Mutating a minibinder against a thioredoxin domain-containing protein

The target is a thioredoxin domain-containing protein from Bacteria candidate phyla.

Target sequence: MITIGDKASDFALQGYVGDEIKTFKLQNYKNKWVVLFFYPTDFSDLCSTEIAALTDAREEIKKTGAELFAISVDSIHSHRAWAKELGDLYFPLLSDFHKRTAHQYGVLNEEAGNANRATFVVDPEGTIRWINISSSGTGRSIMELLRSLSALQTNRSCPANWRPGEATL

Starting binder sequence: DIYELADIIGDIVYEGLKEFFKSKGKDVSERKISILLNKILDEIMKVIRKVEKSKEYKEIYNN

Modelled complex:
């Protein structure tokens, strides 16, 4: 099972952003921090709250310099339809309808046939530095994702409850 | 590769669903079409993986 310290598995997935469908390859984002945001299902009320929270955090995420990809097993046509309902997004929705990527990352819920709510932070060398996985009923804290990403980017020891701008150890 | 074929098949099924319901006089939203598409693709991917392992596919692809 892939975990912290492993190289993130590459993928080539169709994604929807900016009224376009195009292919996104993880290998094209070397030298960047990458956030892989797996979610269960398009058109879900709970998933919609998470996507809205990511949208609300646009400027904070931009300041980190990280690339953000939201990934589900839904088709690319589903992603386009959902994005239009949500009001278009600044980050791509990637279609893992083959389920290979969710399986490779160990986040495929075999019973439901979709991805768990799982977030991976990948550093510029392609190494997984942070993982958050929760049960299907709990929407993720985007504030904690941002805090953890910022802390990792300092490359220093950050004490408990550290927030960006505070002293490191 | 086989995932590129799967993308092509997915597009064909999507358009086929739209044409099918249009031919029946049904006005079906993109959300509903997409939900049906996702269900169909779950089954089609099982078949596509079997095709990838077949002698016939390997002979064509490894030519």
């Amino acid at each position: 099972m892939i975990t912290i310290g492993d190289k993130a598995s590459d993928f080539a997935l169709q994604g929807y952003v900016g009224d376009e469908i195009k292919t996104f390859k993880l290998q094209n984002y070397k030298n960047k921090w990458v956030v892989l945001f797996f979610y269960p299902t398009d058109f879900s009320d709970l998933c919609s709250t998470e996507i809205a929270a990511l949208t609300d955090a646009r400027e904070e995420i931009k300041k980190t310099g990280a690339e953000l990809f939201a990934i589900s097993v839904d088709s690319i046509h589903s992603h386009r339809a959902w994005a239009k309902e949500l009001g278009d997004l600044y980050f791509p929705l990637l279609s893992d309808f083959h389920k290979r990527t969710a399986h490779q990352y160990g986040v495929l819920n075999e019973e439901a046939g979709n991805a768990n709510r799982a977030t991976f932070v990948v550093d510029p060398e392609g190494t997984i530095r942070w993982i958050n996985i929760s049960s299907s009923g709990t929407g993720r804290s985007i504030m904690e994702l941002l805090r953890s990403l910022s802390a990792l980017q300092t490359n220093r020891s950050c004490p408990a409850n550290w927030r960006p701008g505070e002293a490191t150890l | 590769d086989i995932y590129e074929l799967a993308d092509i098949i997915g597009d064909i099924v999507y358009e086929g669903l739209k044409e099918f319901f249009k031919s029946k006089g049904k006005d079906v939203s993109e959300r509903k079409i997409s939900i049906l598409l996702n269900k169909i693709l779950d089954e089609i991917m099982k078949v596509i993986r079997k095709v990838e392992k077949s002698k016939e596919y390997k002979e064509i692809y490894n030519n």

All structures and binding effects here are computed, and only experiments could confirm them.

What happens if the binder's Ser34, which rests against the target's Ser78 from helix 2, is changed to Thr?

Result: The mutation is predicted to be advantageous, and this mutant becomes the parent, the design on which further mutations are made. Thr34 touches the target's His77 as well as Ser78. Its extra methyl group probably fills a little space while preserving the hydroxyl.

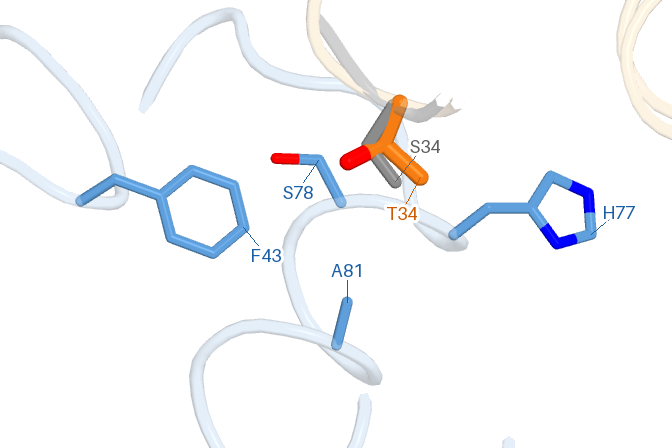
Ser34 to Thr near the target's Phe43, His77, Ser78 and Ala81, with the old side chain gray, the new one orange and target residues blue. These views use one predicted model apiece and draw its polar contacts as dashes; the description keeps to bonds found in a majority of the models.

Neither Gly10 nor Ile12, in the binder's helix 1, has a lasting contact with the target. What do Gly10 to Gln and Ile12 to Glu do together?

Result: This mutant scores above the parent and replaces it. Gln10 hydrogen-bonds to the target's Gln14 and Ile76 backbone and lies against Ser75, His77 and Phe97, while Glu12 stays out of contact. Filling the gap left by glycine is a plausible explanation, though neither mutation is tested alone.

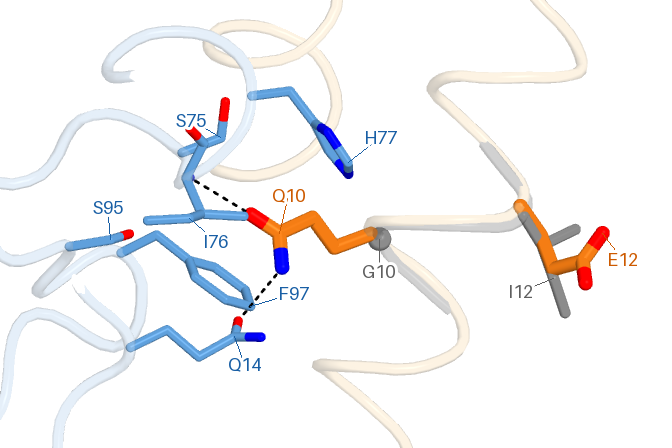
Gly10 to Gln and Ile12 to Glu, with the target's Gln14, Ser75, Ile76, His77 and Phe97.

How does the binder respond to Lys32 to Glu and Glu43 to Lys in helix 2, plus Asn62 to Asp in helix 3, where none of the old residues steadily touches the target?

Result: The combination is predicted to be advantageous, and all three mutations join the parent. The new residues also stay clear of the target, so contacts do not explain the gain.

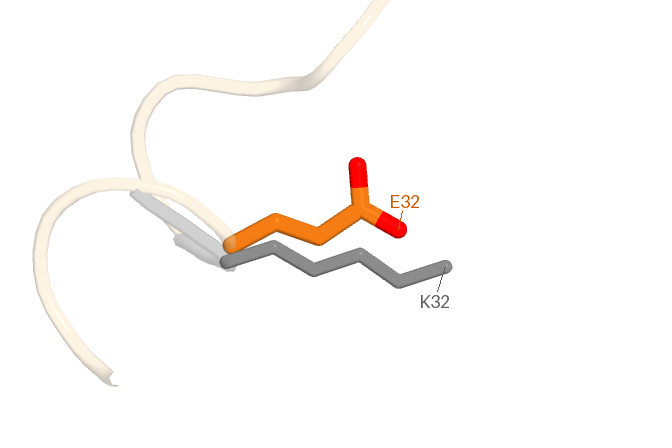
Lys32 to Glu, with no target residue near enough to be drawn.

In helix 1, the binder's Tyr3 lies against the target's His98 and Arg100, while Tyr14 touches His77 and hydrogen-bonds to Arg80. What follows from Tyr3 to Asn with Tyr14 to Asp?

Result: The mutant scores far below the parent, with no reliable model of the complex. Short polar side chains probably cannot replace the reach and broad surface of the rings.

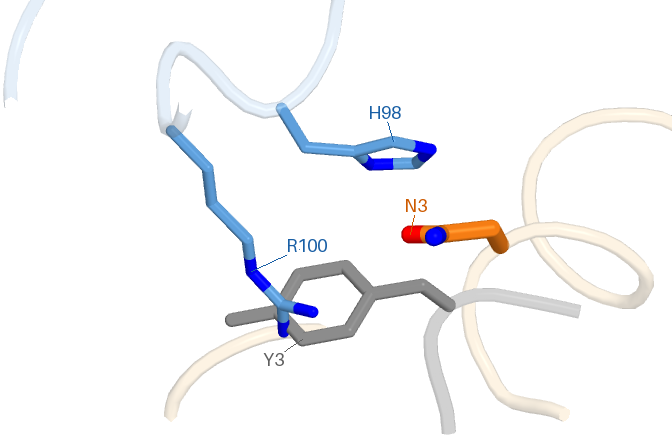
Tyr3 to Asn beside the target's His98 and Arg100.

On helix 2, the binder's Leu37 meets the target's Ser75 and His77, and Leu41 meets Phe97. What comes of Leu37 to His with Leu41 to Phe?

Result: The pair is predicted to be severely damaging, and the binder's placement becomes uncertain. Rigid rings may fit poorly where leucines sat, although either mutation could be responsible.

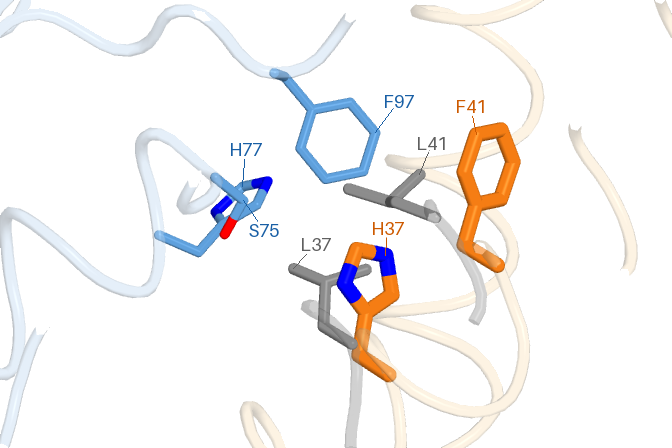
Leu37 to His and Leu41 to Phe, with the target's Ser75, His77 and Phe97.

The binder's Thr34 touches the target's His77 and Ser78, and its Asn38, also in helix 2, hydrogen-bonds to Asp74, Ser75 and Ser78. What about Thr34 to Asn with Asn38 to Leu?

Result: This mutant falls far below the parent. Asn34 hydrogen-bonds to the target's Asp74 and Ser78, but Leu38 merely leans on Asp74. The binder's Gln10 also loses its bond to Gln14, and its Arg31 loses a salt bridge to Glu85. A hydrocarbon side chain seems a poor partner for this polar patch.

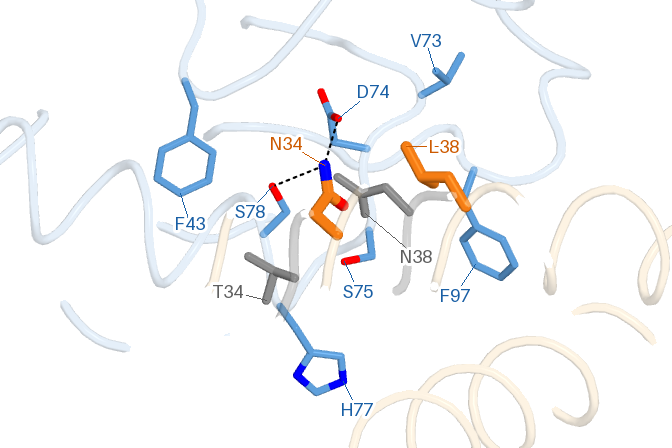
Asn38 to Leu and Thr34 to Asn, with the target's Asp74, Ser75, His77 and Ser78.

The binder's Gln10 bonds to the target's Gln14 and Ile76 backbone and touches Ser75, His77 and Phe97. What does Gln10 to Glu do?

Result: The mutation is predicted to be tolerated, scoring about level with the parent, which is kept. Glu10 retains the packing and the backbone bond but trades Gln14 for a hydrogen bond to the target's Ser75, while the binder's Asn38 loses one to that serine. Shape appears to matter more than charge here.

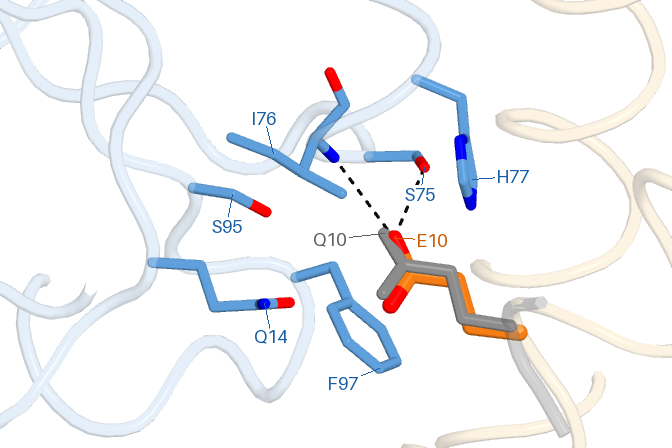
Gln10 to Glu among the target's Gln14, Ser75, Ile76, His77 and Phe97.

Arg31, in the binder's helix 2, lies against the target's Phe43 and forms a salt bridge with Glu85. How does Arg31 to Gln fare alongside Tyr3 to Gln, at the contact with His98 and Arg100?

Result: The prediction is heavy damage. Gln31 keeps only the target's Phe43 and Gln3 only His98. The binder's Ile35 also leaves Phe43, and its Asp7 loses a hydrogen bond to His98. Both the missing charge pair and the missing ring could contribute.

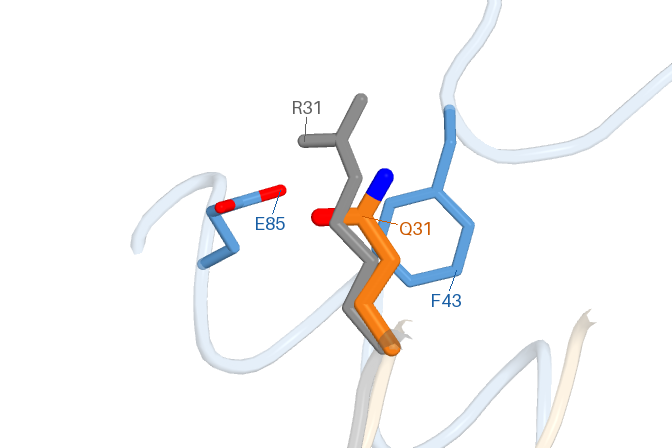
Arg31 to Gln near the target's Phe43 and Glu85.

Asp1, at the binder's tip, has no regular target partner, while Asn38 bonds to the target's Asp74, Ser75 and Ser78. What is the effect of Asp1 to Trp with Asn38 to Tyr?

Result: The mutant ranks far below the parent, and no dependable binding arrangement emerges. Tyrosine may be too bulky for the site asparagine occupies, but an effect of Trp1 cannot be excluded.

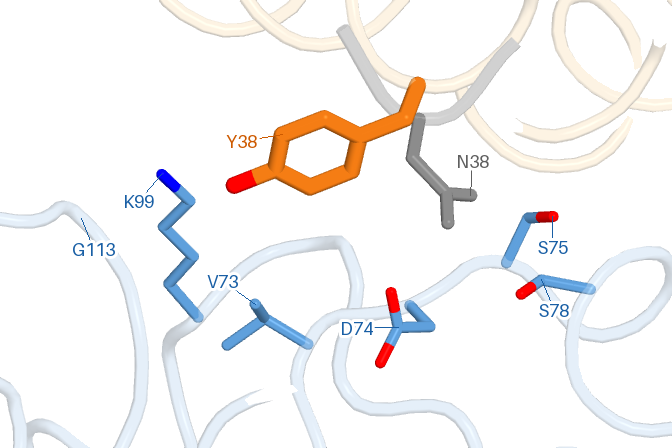
Asn38 to Tyr, with the target's Asp74, Ser75 and Ser78.

Suppose Arg31 to Gln is paired with Asn38 to Ala. How does the binder fare with new residues facing the target's Phe43 and Glu85 and its Asp74, Ser75 and Ser78?

Result: These mutations are predicted to be strongly damaging. Gln31 touches Phe43 without the salt bridge, and Ala38 has no lasting contact. A new salt bridge from the binder's Asp1 to the target's Arg100 apparently cannot make up for the lost polar interactions.

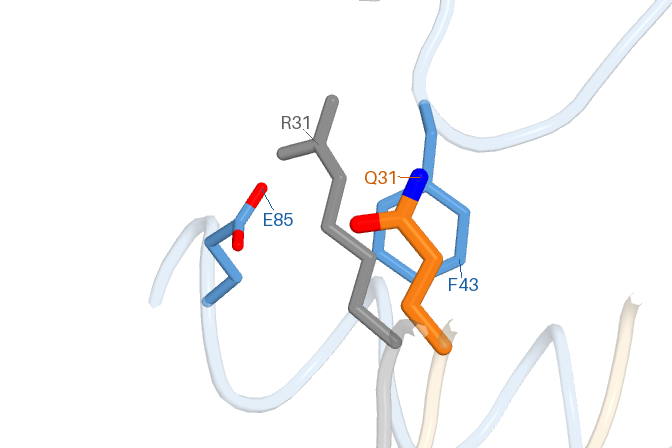
Arg31 to Gln, with the target's Phe43 and Glu85.

What if Arg31 to Gln, at the target's Phe43 and Glu85, comes with Tyr3 to Ser, at its His98 and Arg100?

Result: The score lands far below the parent's. Ser3 only grazes the target's His98, and Gln31 again holds Phe43 alone. The binder's Asp7, Ile35 and Asn38 lose links to His98, Phe43 and Ser78 respectively, suggesting that the long side chains help seat their neighbors.

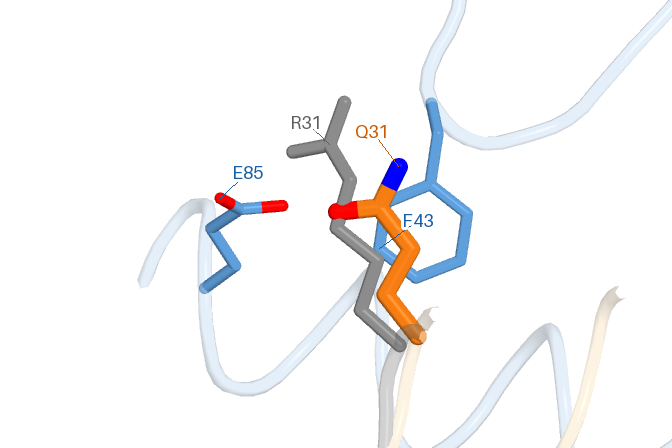
Arg31 to Gln next to the target's Phe43 and Glu85.

The binder's Tyr3 touches the target's His98 and Arg100, Tyr14 meets His77 and Arg80, and Met45 in helix 2 covers Phe97 and His98. What do Tyr3 to Leu, Tyr14 to His and Met45 to Tyr do together?

Result: A large loss in binding is predicted. Leu3 keeps both partners, His14 bonds to the target's His77 but gives up Arg80, and Tyr45 shifts from Phe97 toward Lys99. The binder's Asp7 and Arg49 both lose hydrogen bonds to His98. The fit around that loop probably suffers, though no single mutation can be blamed.

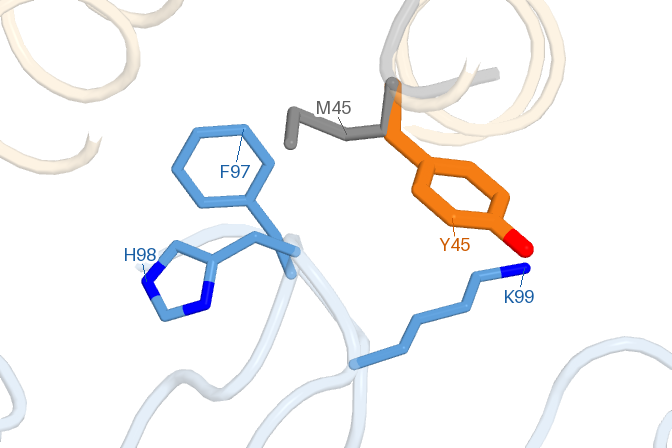
Met45 to Tyr beside the target's Phe97, His98 and Lys99.

In helix 1, the binder's Asp7 hydrogen-bonds to the target's His98. What happens with Asp7 to Ile plus Arg31 to Leu, at the contact with Phe43 and Glu85?

Result: The mutant scores far below the parent. Ile7 settles against the target's Gln14 and Phe97 and Leu31 against Phe43, while the binder's Asn38 loses its bond to Ser78. Nonpolar contact seems not to repay the lost hydrogen bonds and salt bridge.

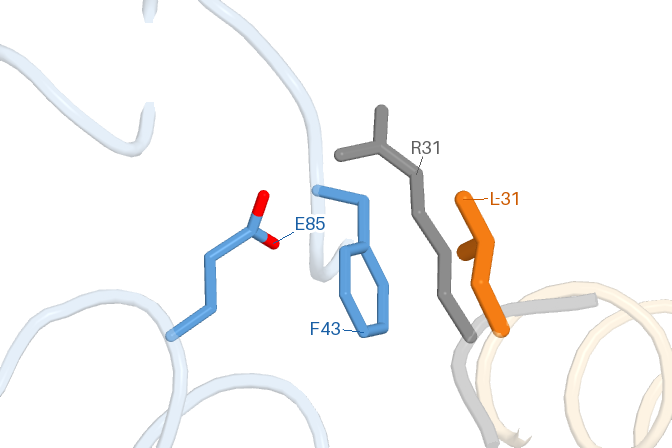
Arg31 to Leu near the target's Phe43 and Glu85.

Along the binder's helix 2, Glu30 skims the target's Ala81, Leu37 touches Ser75 and His77, and Asn38 bonds to Asp74, Ser75 and Ser78. What about Glu30 to Tyr, Leu37 to Lys and Asn38 to His?

Result: The set is predicted to be highly damaging and yields no trustworthy docked structure. Charge at position 37 or a ring at 38 may disturb a close fit, but their effects cannot be separated from that of Tyr30.

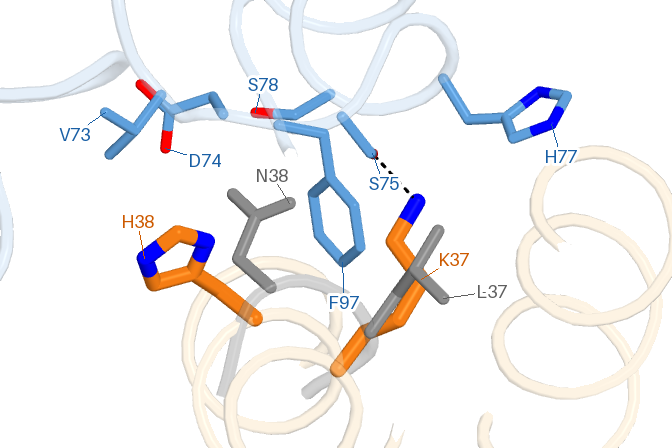
Asn38 to His and Leu37 to Lys, with the target's Asp74, Ser75, His77 and Ser78.

The binder's Arg31 pairs with the target's Glu85, its Glu32 has no target partner, and its Asn38 bonds to Asp74, Ser75 and Ser78. What comes of Arg31 to Glu, Glu32 to Lys and Asn38 to Gln?

Result: This mutant sits far below the parent. Glu31 brings a negative charge close to the target's Glu85, and Lys32 stays out of contact. The longer Gln38 bonds to the backbone of Val73 and Ser75, giving up asparagine's bonds to side chains. Both repulsion and mismatched length are plausible causes.

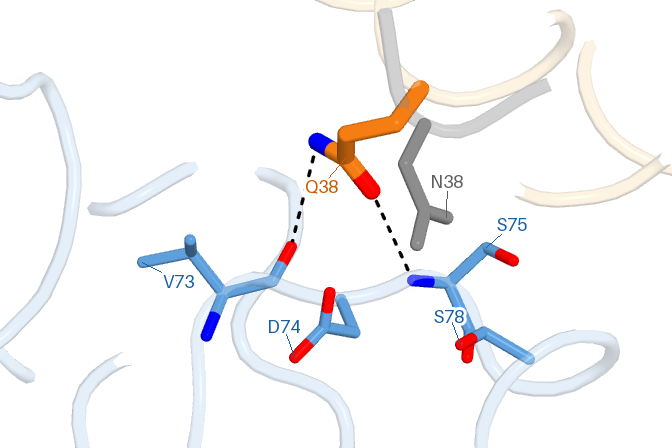
Asn38 to Gln among the target's Val73, Asp74, Ser75 and Ser78.

How does Gln10 to Glu, at the target's Gln14, Ser75, Ile76, His77 and Phe97, combine with Arg31 to Glu, at its Phe43 and Glu85?

Result: Together they are predicted to be very damaging. Glu10 makes the same contacts as when it was tolerated alone, which points to Glu31 and its likely repulsion by the target's Glu85. The binder's Asn38 also loses bonds to Ser75 and Ser78, and its Ile35 leaves Phe43, as in every Arg31 mutant.

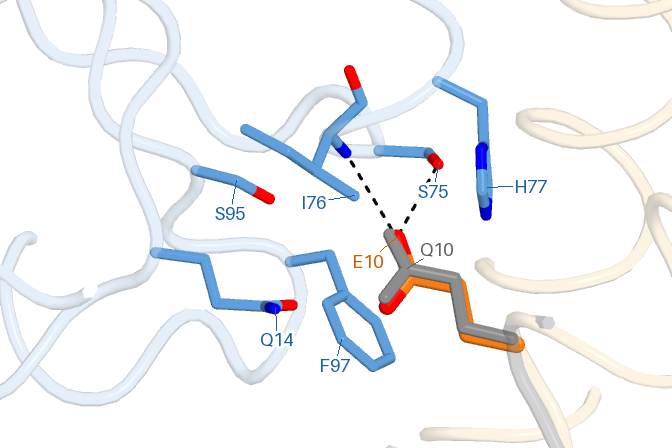
Gln10 to Glu, with the target's Gln14, Ser75, Ile76, His77 and Phe97.

The binder's Thr34 touches the target's His77 and Ser78, and Arg49, further along helix 2, hydrogen-bonds to the His98 backbone. What do Thr34 to Ala and Arg49 to Glu do?

Result: The mutant scores below the parent. Ala34 touches the target's Phe43 and Ser78 but not His77, and Glu49 only brushes His98. Glutamate cannot donate the hydrogen bond that arginine did, which may add to the cost of the smaller residue at 34.

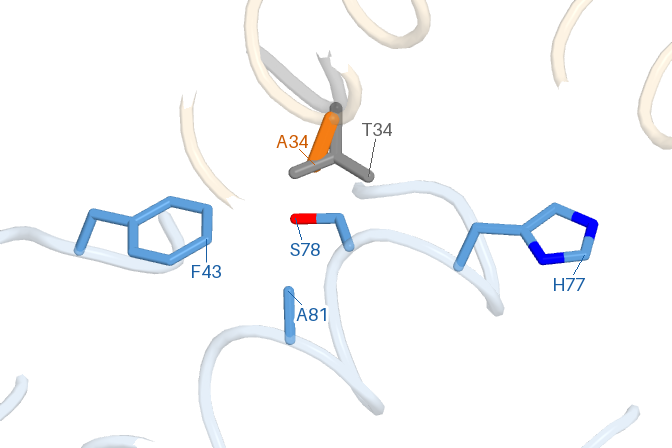
Thr34 to Ala, with the target's Phe43, His77, Ser78 and Ala81.

The best design overall carries Gly10 to Gln, Ile12 to Glu, Lys32 to Glu, Ser34 to Thr, Glu43 to Lys and Asn62 to Asp. It scores far above the starting binder, with a confidently modelled interface.

Final binder sequence: DIYELADIIQDEVYEGLKEFFKSKGKDVSEREITILLNKILDKIMKVIRKVEKSKEYKEIYDN

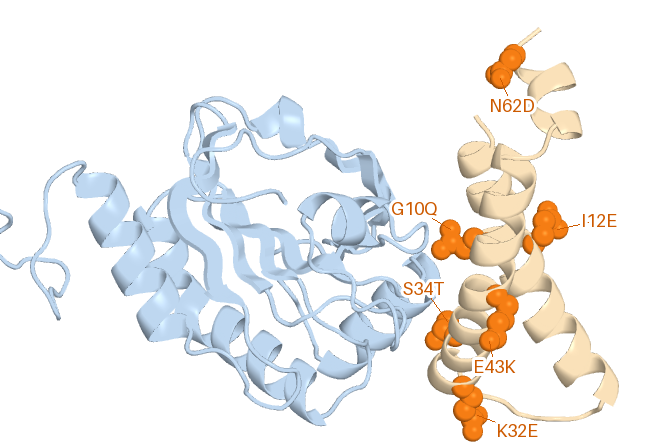
The whole final complex, with the target pale blue, the binder pale orange and side chains that differ from the start as orange spheres.

What does this target want from a binder? The predictions favor two helices covering its Asp74 to Ser78 stretch and its Phe97 to Arg100 region. On binder helix 1, they favor Gln or Glu at 10 to fill the space by the target's Ser75, His77 and Phe97, tyrosines at 3 and 14, and aspartates at 7 and 11 to bond with His98 and His77. On helix 2, they favor Arg31 opposite the target's Glu85, Thr34 against His77 and Ser78, and the compact amide of Asn38 among Asp74, Ser75 and Ser78. Leu37, Leu41 and Met45 supply nonpolar packing, while Asp42 and Arg49 hold the target's Lys99 and His98 backbone.

The predictions argue against removing or reversing the positive charge at binder position 31, making 38 larger or nonpolar, shrinking the tyrosines, and putting rings at 37, 41 or 45. Most of these warnings come from combined mutations, so they are firmer for the combinations than for any single residue.